Client: My target is a RimJ/RimL family protein N-acetyltransferase from Microbacteriaceae, and my starting design is a 64-residue minibinder.

Target: MAYPLITERLSIAPLAGADAAAFARYRQEPGVALYQSWSADFSEAAALSIVAGQPAGDLPGPGQWLQLGVHFRNGGRLLGDVAVHRLSEQPDTFELGVTFAGEHQGRGYATESMLALLGFLFDVHGAHRVLAHCDARNGAVAAVLRKAGLQQESRQVEADWFKGEWTTLDTYALLGREWPRGAARG

Starting design: MEEIAAGDSVERDGYQYTLVRDGDRYVVFAVPSDSRDREPKEVPAVLRDVREVNGVLVFIIEIL

Folding the sequences together gives this model.
Amino acid sequence: MAYPLITERLSIAPLAGADAAAFARYRQEPGVALYQSWSADFSEAAALSIVAGQPAGDLPGPGQWLQLGVHFRNGGRLLGDVAVHRLSEQPDTFELGVTFAGEHQGRGYATESMLALLGFLFDVHGAHRVLAHCDARNGAVAAVLRKAGLQQESRQVEADWFKGEWTTLDTYALLGREWPRGAARG
Amino acid sequence: MEEIAAGDSVERDGYQYTLVRDGDRYVVFAVPSDSRDREPKEVPAVLRDVREVNGVLVFIIEIL
Repeated sequence: MAYPLITERLSIAPLAGADAAAFARYRQEPGVALYQSWSADFSEAAALSIVAGQPAGDLPGPGQWLQLGVHFRNGGRLLGDVAVHRLSEQPDTFELGVTFAGEHQGRGYATESMLALLGFLFDVHGAHRVLAHCDARNGAVAAVLRKAGLQQESRQVEADWFKGEWTTLDTYALLGREWPRGAARG
Repeated sequence: MEEIAAGDSVERDGYQYTLVRDGDRYVVFAVPSDSRDREPKEVPAVLRDVREVNGVLVFIIEIL
């Protein structure tokens, strides 16, 4: 098993049952839920269902999601999570999502986590393409994606009916051949 | 009818179902497999039987 992924400050590994209470707690923050697919009444039982539904192994299977918890390197509290989705229709293509508790935002943790995941996907697993979607109004996530090296490929103006309104959806992506190492040597 | 161990999942008809203990009861959550809406939703289900397989309880659940 390749987990945990260790960075300068962080330890990243599949979300576990012990994380469920903290995971549910920050998902309940209205500011955290604003642009995300869940509602602020997200329960600990729902968090445990995500843990129970996690695929085994280092990567999700086609169409599956793997939820990774982000902790301080020294075994501290859960700070946030990264979701990894393997697309079912396109080989070696992954979508990433990031969510951090409000008190842990603005500290570079999301960017640090993204860079670790890109290294894992491109350098270790030879991914072809990584993408992420964000609401065009979500400047914080867009900044994280750009700092991680993803480039905006599209903007679909008012094309996404989301939480009772028409929203603009931006797509960011990075190809394996564009990753700095090109070291997807195998 | 689905067979699910507690804390485990099964995929059927475009949904992933998980069985979770919530206090003193078991509940079933569903997530569409191919949707951007990944919030698990509790679904009504009926427990039809329970078996023990290799020391693990397996629940026979009818999703309503």

How does the design sit?

Consultant: Every structure here is modelled, and every verdict on binding is a prediction, not a measurement. The binder lays its sheet against a target helix. Its Thr18, Val20, Asp22 and Phe29 cover the target's Ala45, Ala46, Leu48, Ser49 and Ala52, while its Gln16 hydrogen-bonds to the backbone of target Gly53. A binder loop carrying Arg36, Arg38, Glu39 and Pro40 reaches the neighbouring surface, including the target's Trp38, Ile50, Trp65 and Asp160.

Client: In that loop, Arg36 forms a salt bridge with target Asp160, and Pro40 rests on target Ile50. What does p.Arg36Tyr/p.Pro40Val do to the strength of the complex?

Consultant: It is predicted to weaken it, so the starting design stays. The variant has no reliable placement. Losing the charge pair or proline's rigidity could be responsible, but the swaps come together.

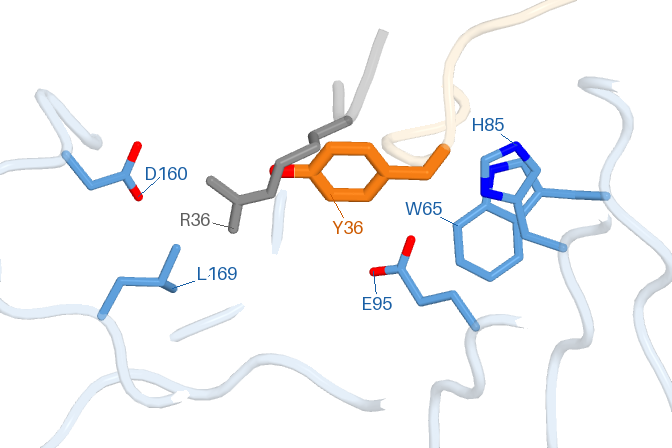
The p.Arg36Tyr swap near target Trp65, Glu95 and Asp160, with the old side chain gray, the new one orange and target residues blue. Throughout, dashed lines are the polar contacts of just the one model drawn; only those that persist from model to model count as bonds in the text.

Client: The binder's Ser9, on the second strand, grazes target Ala52 and Gly53. Is p.Ser9Ala bad news for binding?

Consultant: No, the prediction is good news, and Ala9 is carried forward. Its own contacts stay marginal, but binder Thr18 gains a hydrogen bond to target Ser49. Binder Glu39 leaves the like-charged target Asp41 and its bond to Ser39, pairing instead with the target's Arg27 and Ser37. The benefit seems indirect, perhaps a small change in seating.

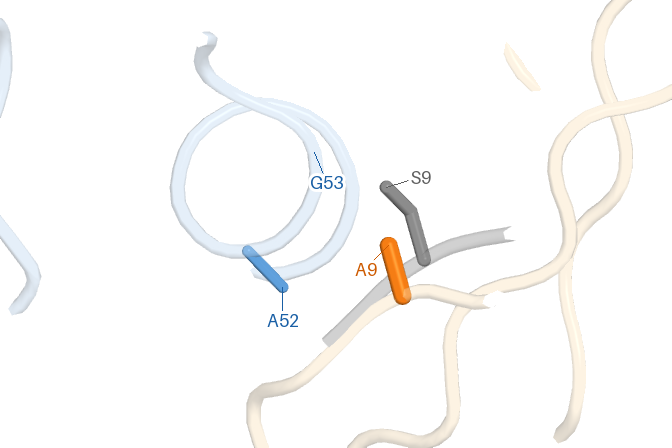
The p.Ser9Ala swap beside target Ala52 and Gly53.

Client: Gln16, on the third strand, lies against target Gly53 and bonds to its backbone. Is p.Gln16Trp harmful or helpful to the complex?

Consultant: Very harmful, by the prediction, and no trustworthy arrangement emerges. Glycine leaves its backbone exposed to a slender, polar partner such as glutamine. A bulky, rigid tryptophan probably cannot make the same approach.

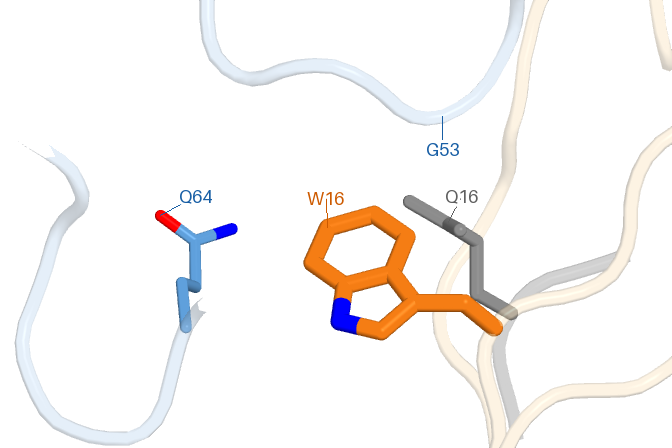
The p.Gln16Trp swap near target Gly53 and Gln64.

Client: Would p.Gly7Gln/p.Gln16Asn be preferred over the best design so far? Besides changing that partner of Gly53, it replaces a glycine that skims target Ala52.

Consultant: No, the best design so far is expected to bind far better, and the variant's position is uncertain. Asparagine keeps the amide but is one carbon shorter, so it may fall short of the target backbone. The added side chain at position 7 could also contribute.

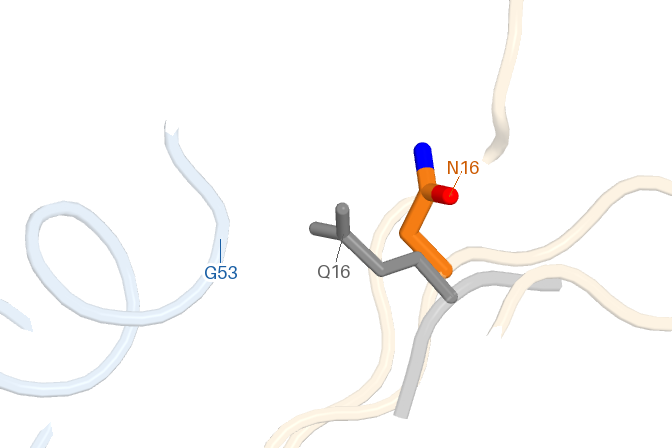
The p.Gln16Asn swap beside target Gly53.

Client: Asp8 brushes target Ala52, and Pro40 now sits against the target's Ala46, Ser49 and Ile50. Would p.Asp8Ser/p.Pro40Glu bind more weakly or more strongly?

Consultant: Much more weakly, the modelling suggests, with no dependable docking. Glutamate would bring a charge onto a largely nonpolar patch, which makes it my main suspect, though Ser8 is not cleared.

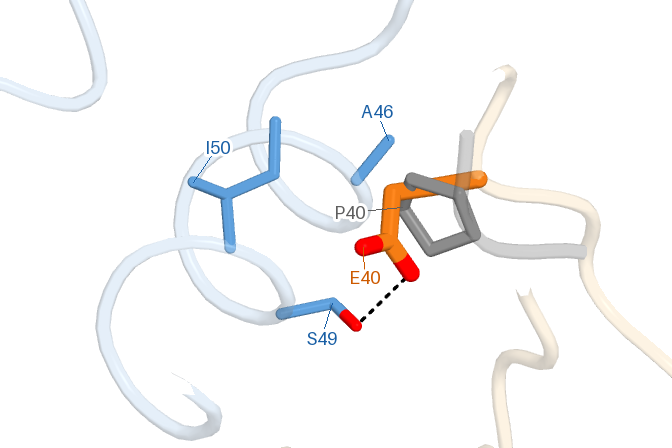
The p.Pro40Glu swap near target Ala46, Ser49 and Ile50.

Client: What does p.Glu11Asp/p.Gln16Val/p.Ser35Phe/p.Pro40Asn do to the complex? Glu11 and Ser35 lightly touch target Gln64 and Trp65 respectively, while Gln16 and Pro40 hold the helix.

Consultant: It greatly weakens the predicted binding, leaving the placement unresolved. Valine's side chain cannot hydrogen-bond to target Gly53, and asparagine lacks proline's nonpolar ring. Either might matter, but blame cannot be divided among four swaps.

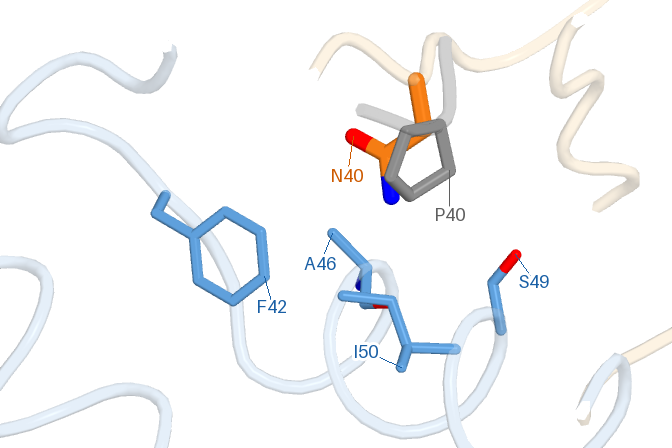
The p.Pro40Asn swap, with the variant laid onto the earlier design's pose, near target Phe42, Ala46, Ser49 and Ile50.

Client: Gly7 and Asp8 skirt target Ala52, Gln16 bonds to target Gly53, and Asp34 grazes target Gly63 and Ser88. Is p.Gly7Val/p.Asp8Trp/p.Gln16Thr/p.Asp34Tyr bad news?

Consultant: Yes, very bad news in the prediction, which offers no credible fit. Threonine is polar but lacks glutamine's reach, consistent with the other replacements at position 16. The extra bulk at the remaining sites may add to the trouble.

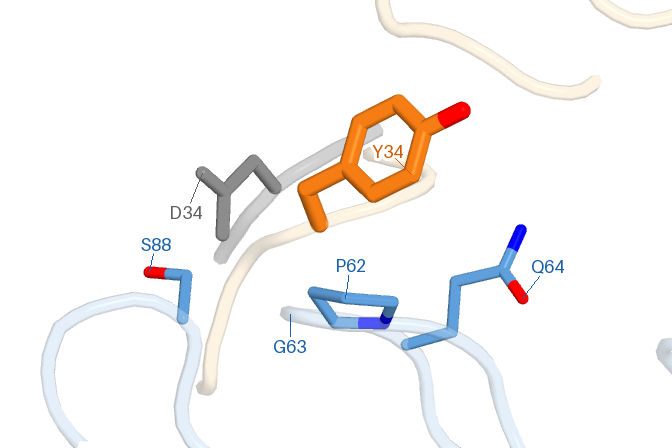
The p.Asp34Tyr swap near target Pro62, Gly63, Gln64 and Ser88.

Client: The binder's Arg38 leans on target Trp65. Is p.Arg38Pro harmful or helpful?

Consultant: Helpful, as modelled, and it joins the best design so far. Pro38 keeps the contact with Trp65. Binder Ser35 gains a backbone-to-backbone hydrogen bond with target Gly63, although Pro40 slips off target Ala46. Proline rings sit well against aromatic faces, and this one may also stiffen the loop in a useful shape.

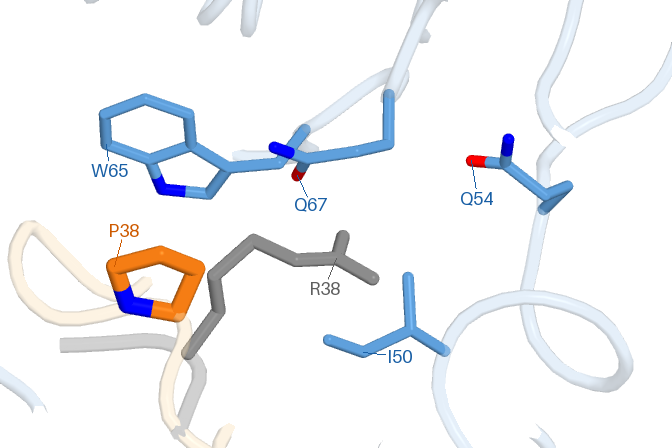
The p.Arg38Pro swap near target Ile50, Trp65 and Gln67.

Client: Asp8 still only brushes target Ala52, while Glu11 now hydrogen-bonds to target Gln64. Would p.Asp8Gly/p.Glu11Asp be preferred for engaging the target?

Consultant: Yes, it is predicted to bind better, and both swaps are kept. Gly8 stays at the fringe of Ala52, and the shorter Asp11 makes no lasting target contact. The contacts do not explain this gain.

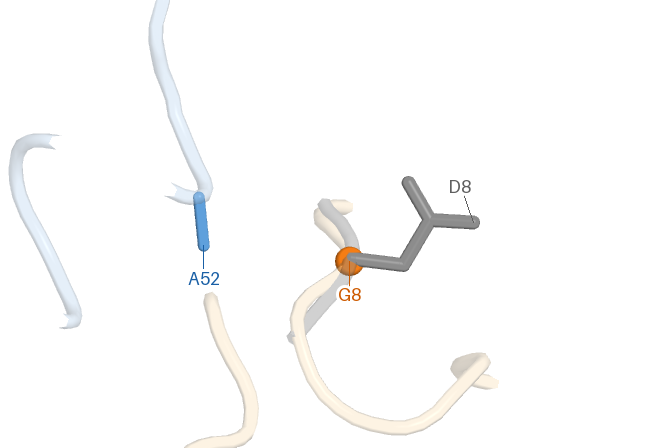
The p.Asp8Gly swap beside target Ala52.

Client: Val31, on the fourth strand, has no consistent target partner, and Ser33 in the loop skims target Gly63 and Gln64. Would p.Val31Arg/p.Ser33Leu bind more weakly or more strongly?

Consultant: Probably neither. The predictions are roughly equal, so the pair is not adopted here. Arg31 reaches across target Ile50 and hydrogen-bonds to Gln67, while Leu33 remains peripheral. Binder Asp11 bonds to target Gln64, Asp37 meets target Ser37, and Asp34 trades packing against target Gly63 for a backbone bond. Pro40 loses target Ser49, so gains and losses may cancel.

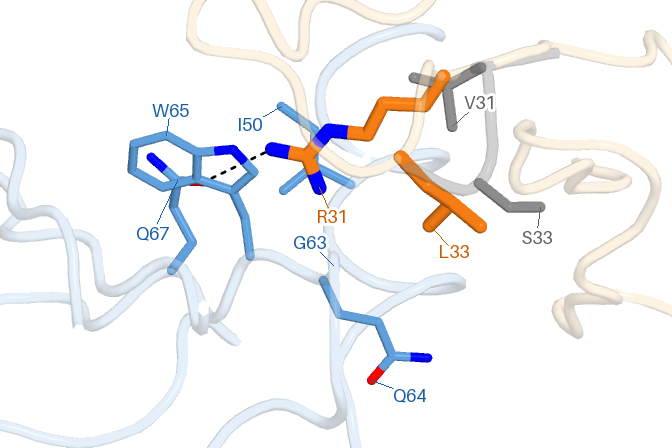
The p.Val31Arg/p.Ser33Leu swaps near target Ile50, Gly63, Gln64 and Gln67.

Client: Arg21 is just within reach of target Leu48. Glu39 has a salt bridge to target Arg27, a hydrogen bond to Ser37 and contact with Trp38. What does p.Arg21Thr/p.Glu39Lys do to the complex's strength?

Consultant: The computed binding falls sharply, and the binder finds no convincing position. Lysine would put a positive charge near target Arg27, turning attraction into repulsion. That is the likelier cause, though Thr21 is not tested separately.

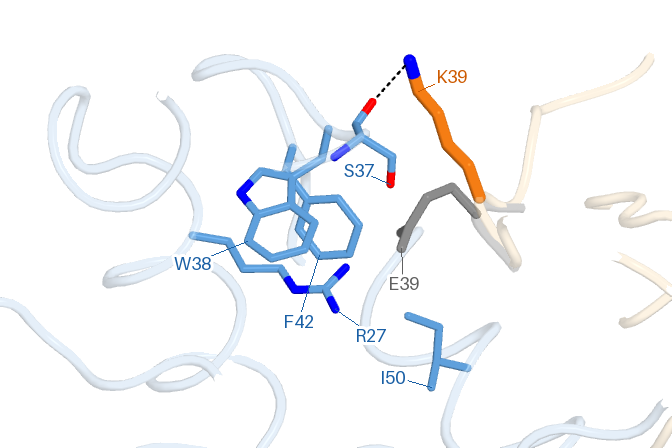
The p.Glu39Lys swap near target Arg27, Ser37, Trp38 and Phe42.

Client: Thr18 bonds to target Ser49 and touches Ala52. Ser33 skims target Gly63 and Gln64, while Val31 and Ile61 have no steady partners. Is p.Thr18Ser/p.Val31Arg/p.Ser33Leu/p.Ile61Val bad news?

Consultant: No, it is predicted to be good news, and all four swaps go forward. Ser18 keeps only its packing against Ser49, and Val61 makes no regular contact. Arg31 again engages target Ile50 and Gln67, and Leu33 settles against Gly63 and Gln64. Binder Asp11 bonds to target Gln64, and Asp34 to the backbones of target Gly63 and Ser88, while some packing by Val20, Asp34 and Pro40 is lost.

Since Arg31 and Leu33 by themselves were neutral, Ser18, Val61 or both seem to tip the balance, perhaps by letting the sheet sit differently.

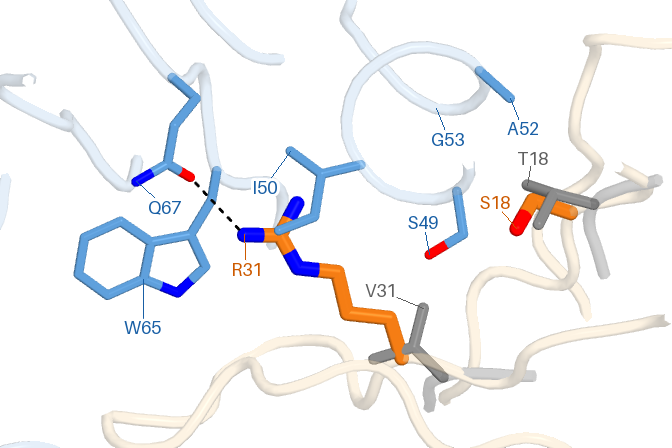
The p.Thr18Ser and p.Val31Arg swaps near target Ser49, Ile50, Ala52 and Gln67.

Client: Arg36 lies against target His133 and pairs with Asp160, while the binder's Arg48, on the fifth strand, has no regular target contact. Is p.Arg36Ser/p.Arg48His harmful or helpful?

Consultant: Helpful, according to the prediction, making this the best design so far. Ser36 hydrogen-bonds to target Glu95, His48 stays out of contact, and binder Asp34 loses its bond to the backbone of target Ser88. The salt bridge is apparently dispensable. A small polar residue may fit here more easily than arginine or tyrosine, though His48 could share the credit.

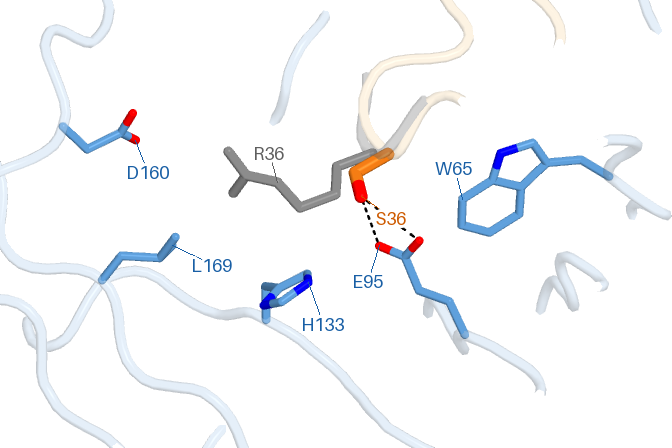
The p.Arg36Ser swap near target Glu95, His133 and Asp160.

Client: Gly8 borders target Ala52. In the loop, Asp37 touches target Ser37, Pro38 rests on target Trp65, and Pro40 meets target Phe42, Ala46 and Ile50. Would p.Gly8Phe/p.Asp37Thr/p.Pro38Phe/p.Pro40Ile be preferred?

Consultant: No, the best design so far has much better predicted binding, and this variant cannot be placed with confidence. Both prolines give way to larger hydrophobic residues, so the loop may need shape more than greasy surface. The other swaps could matter too.

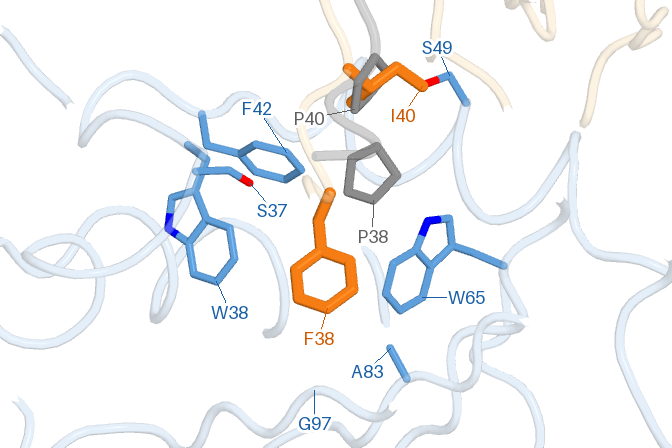
The p.Pro40Ile and p.Pro38Phe swaps near target Trp38, Phe42, Ser49 and Trp65.

Client: Phe29 covers target Ala45, Ala46 and Ser49, and Arg31 spans target Ile50 and Gln67. Would p.Phe29Gln/p.Arg31Ile bind more weakly or more strongly?

Consultant: Far more weakly, in the model, with no settled binding mode. Small helix residues leave a flat patch that probably suits a phenyl ring better than an amide. Isoleucine also forfeits the bond to Gln67, but earlier designs docked with valine there, so I suspect Gln29 more.

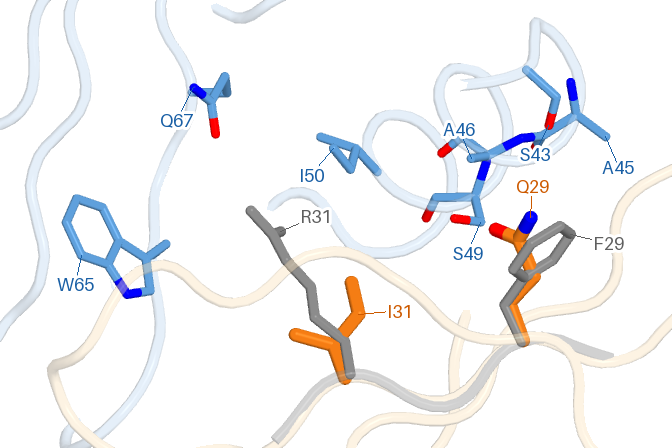
The p.Phe29Gln/p.Arg31Ile swaps, laid onto the earlier design's pose, near target Ala45, Ala46, Ile50 and Gln67.

Client: What does p.Phe29His/p.Ser36Asn do to the complex? It changes that same ring on the helix and the serine bonded to target Glu95.

Consultant: It is predicted to weaken it severely, and the docking is again unreliable. Histidine is aromatic but smaller and more polar, which fits the idea that the alanine patch wants a hydrophobic cover. Asn36 may also disturb the loop.

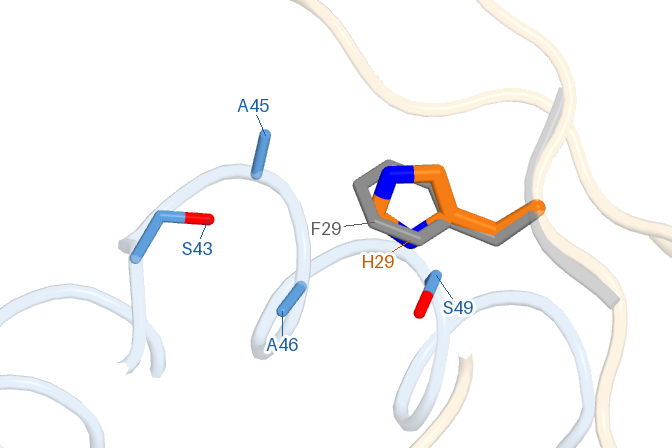
The p.Phe29His swap, laid onto the earlier design's pose, near target Ala45, Ala46 and Ser49.

Client: Ala9 grazes target Ala52 and Gly53, and Leu33 now only skims target Gly63 and Gln64. Asp11 bonds to target Gln64, and Gln16 to Gly53. Is p.Ala9Arg/p.Asp11Asn/p.Gln16Lys/p.Leu33Phe bad news?

Consultant: Yes, the predicted loss is large, and no clear fit appears. Lysine has length but no amide, and together with Arg9 it may crowd the end of the target helix. No single swap is isolated.

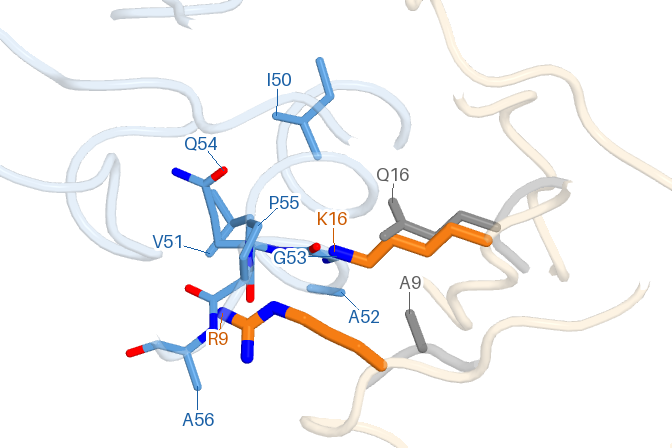
The p.Ala9Arg and p.Gln16Lys swaps, laid onto the earlier design's pose, near target Ala52, Gly53 and Gln54.

Client: Gly8 has only slight contact with target Ala52, as does Leu33 with target Gly63 and Gln64. Is p.Gly8Tyr/p.Leu33Ala harmful or helpful?

Consultant: Very harmful, the prediction says. Both new residues keep those faint contacts, but binder Asp11 loses its bond to target Gln64, Arg31 leaves target Ile50, and Asp34 loses its backbone bond to target Gly63. Leucine may brace the neighbouring contacts, or tyrosine may shift the sheet.

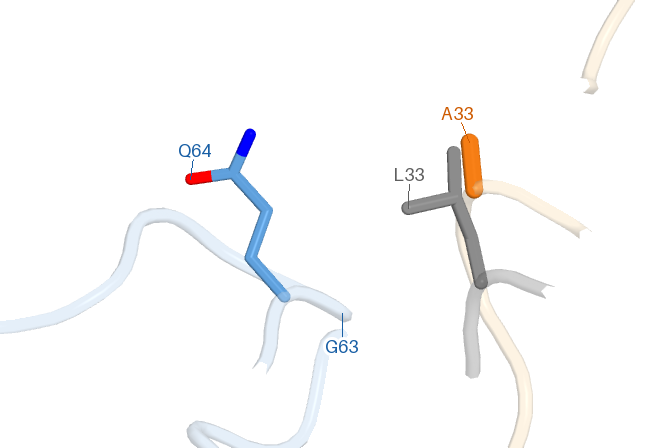
The p.Leu33Ala swap beside target Gly63 and Gln64.

Client: Which design comes out best overall?

Consultant: The one completed by p.Arg36Ser/p.Arg48His, which also carries Gly8, Ala9, Asp11, Ser18, Arg31, Leu33, Pro38 and Val61. It is predicted to bind far better than the starting design, with a confidently modelled interface.

Final design: MEEIAAGGAVDRDGYQYSLVRDGDRYVVFARPLDSSDPEPKEVPAVLHDVREVNGVLVFIVEIL

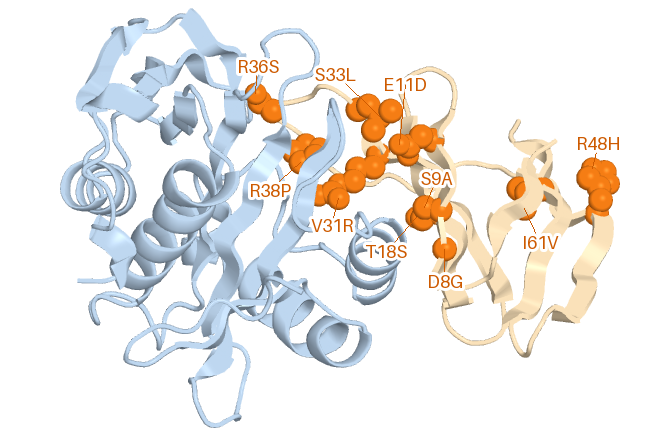
The whole final complex, with the target pale blue, the binder pale orange and the side chains that differ from the start as orange spheres.

Client: What does this target want from a binder?

Consultant: The predictions favor a close-fitting sheet over the target helix. Binder Phe29 supplies a hydrophobic ring against Ala45, Ala46 and Ser49, flanked by the compact Ser18, Val20 and Asp22. Gln16 supplies an amide long enough to reach the backbone of target Gly53. Arg31 crosses target Ile50 to bond with Gln67, and Asp11 bonds to target Gln64.

In the loop, they favor proline at 38 against target Trp65, and at 40 against target Phe42, Ala46 and Ile50. Small polar residues fill out the interface, with Asp34 bonding to target Gly63 and Ser88, Ser35 to Trp65, and Ser36 to Glu95. Glu39 is best left acidic, although in the final model it rests on target Trp38 without the Arg27 salt bridge.

They disfavor replacing Gln16 or Pro40, polar residues at 29, a positive charge at 39, and bulk at 7 to 9. Of those warnings, only the one about Gln16 is backed by a swap made alone, so the others are less certain.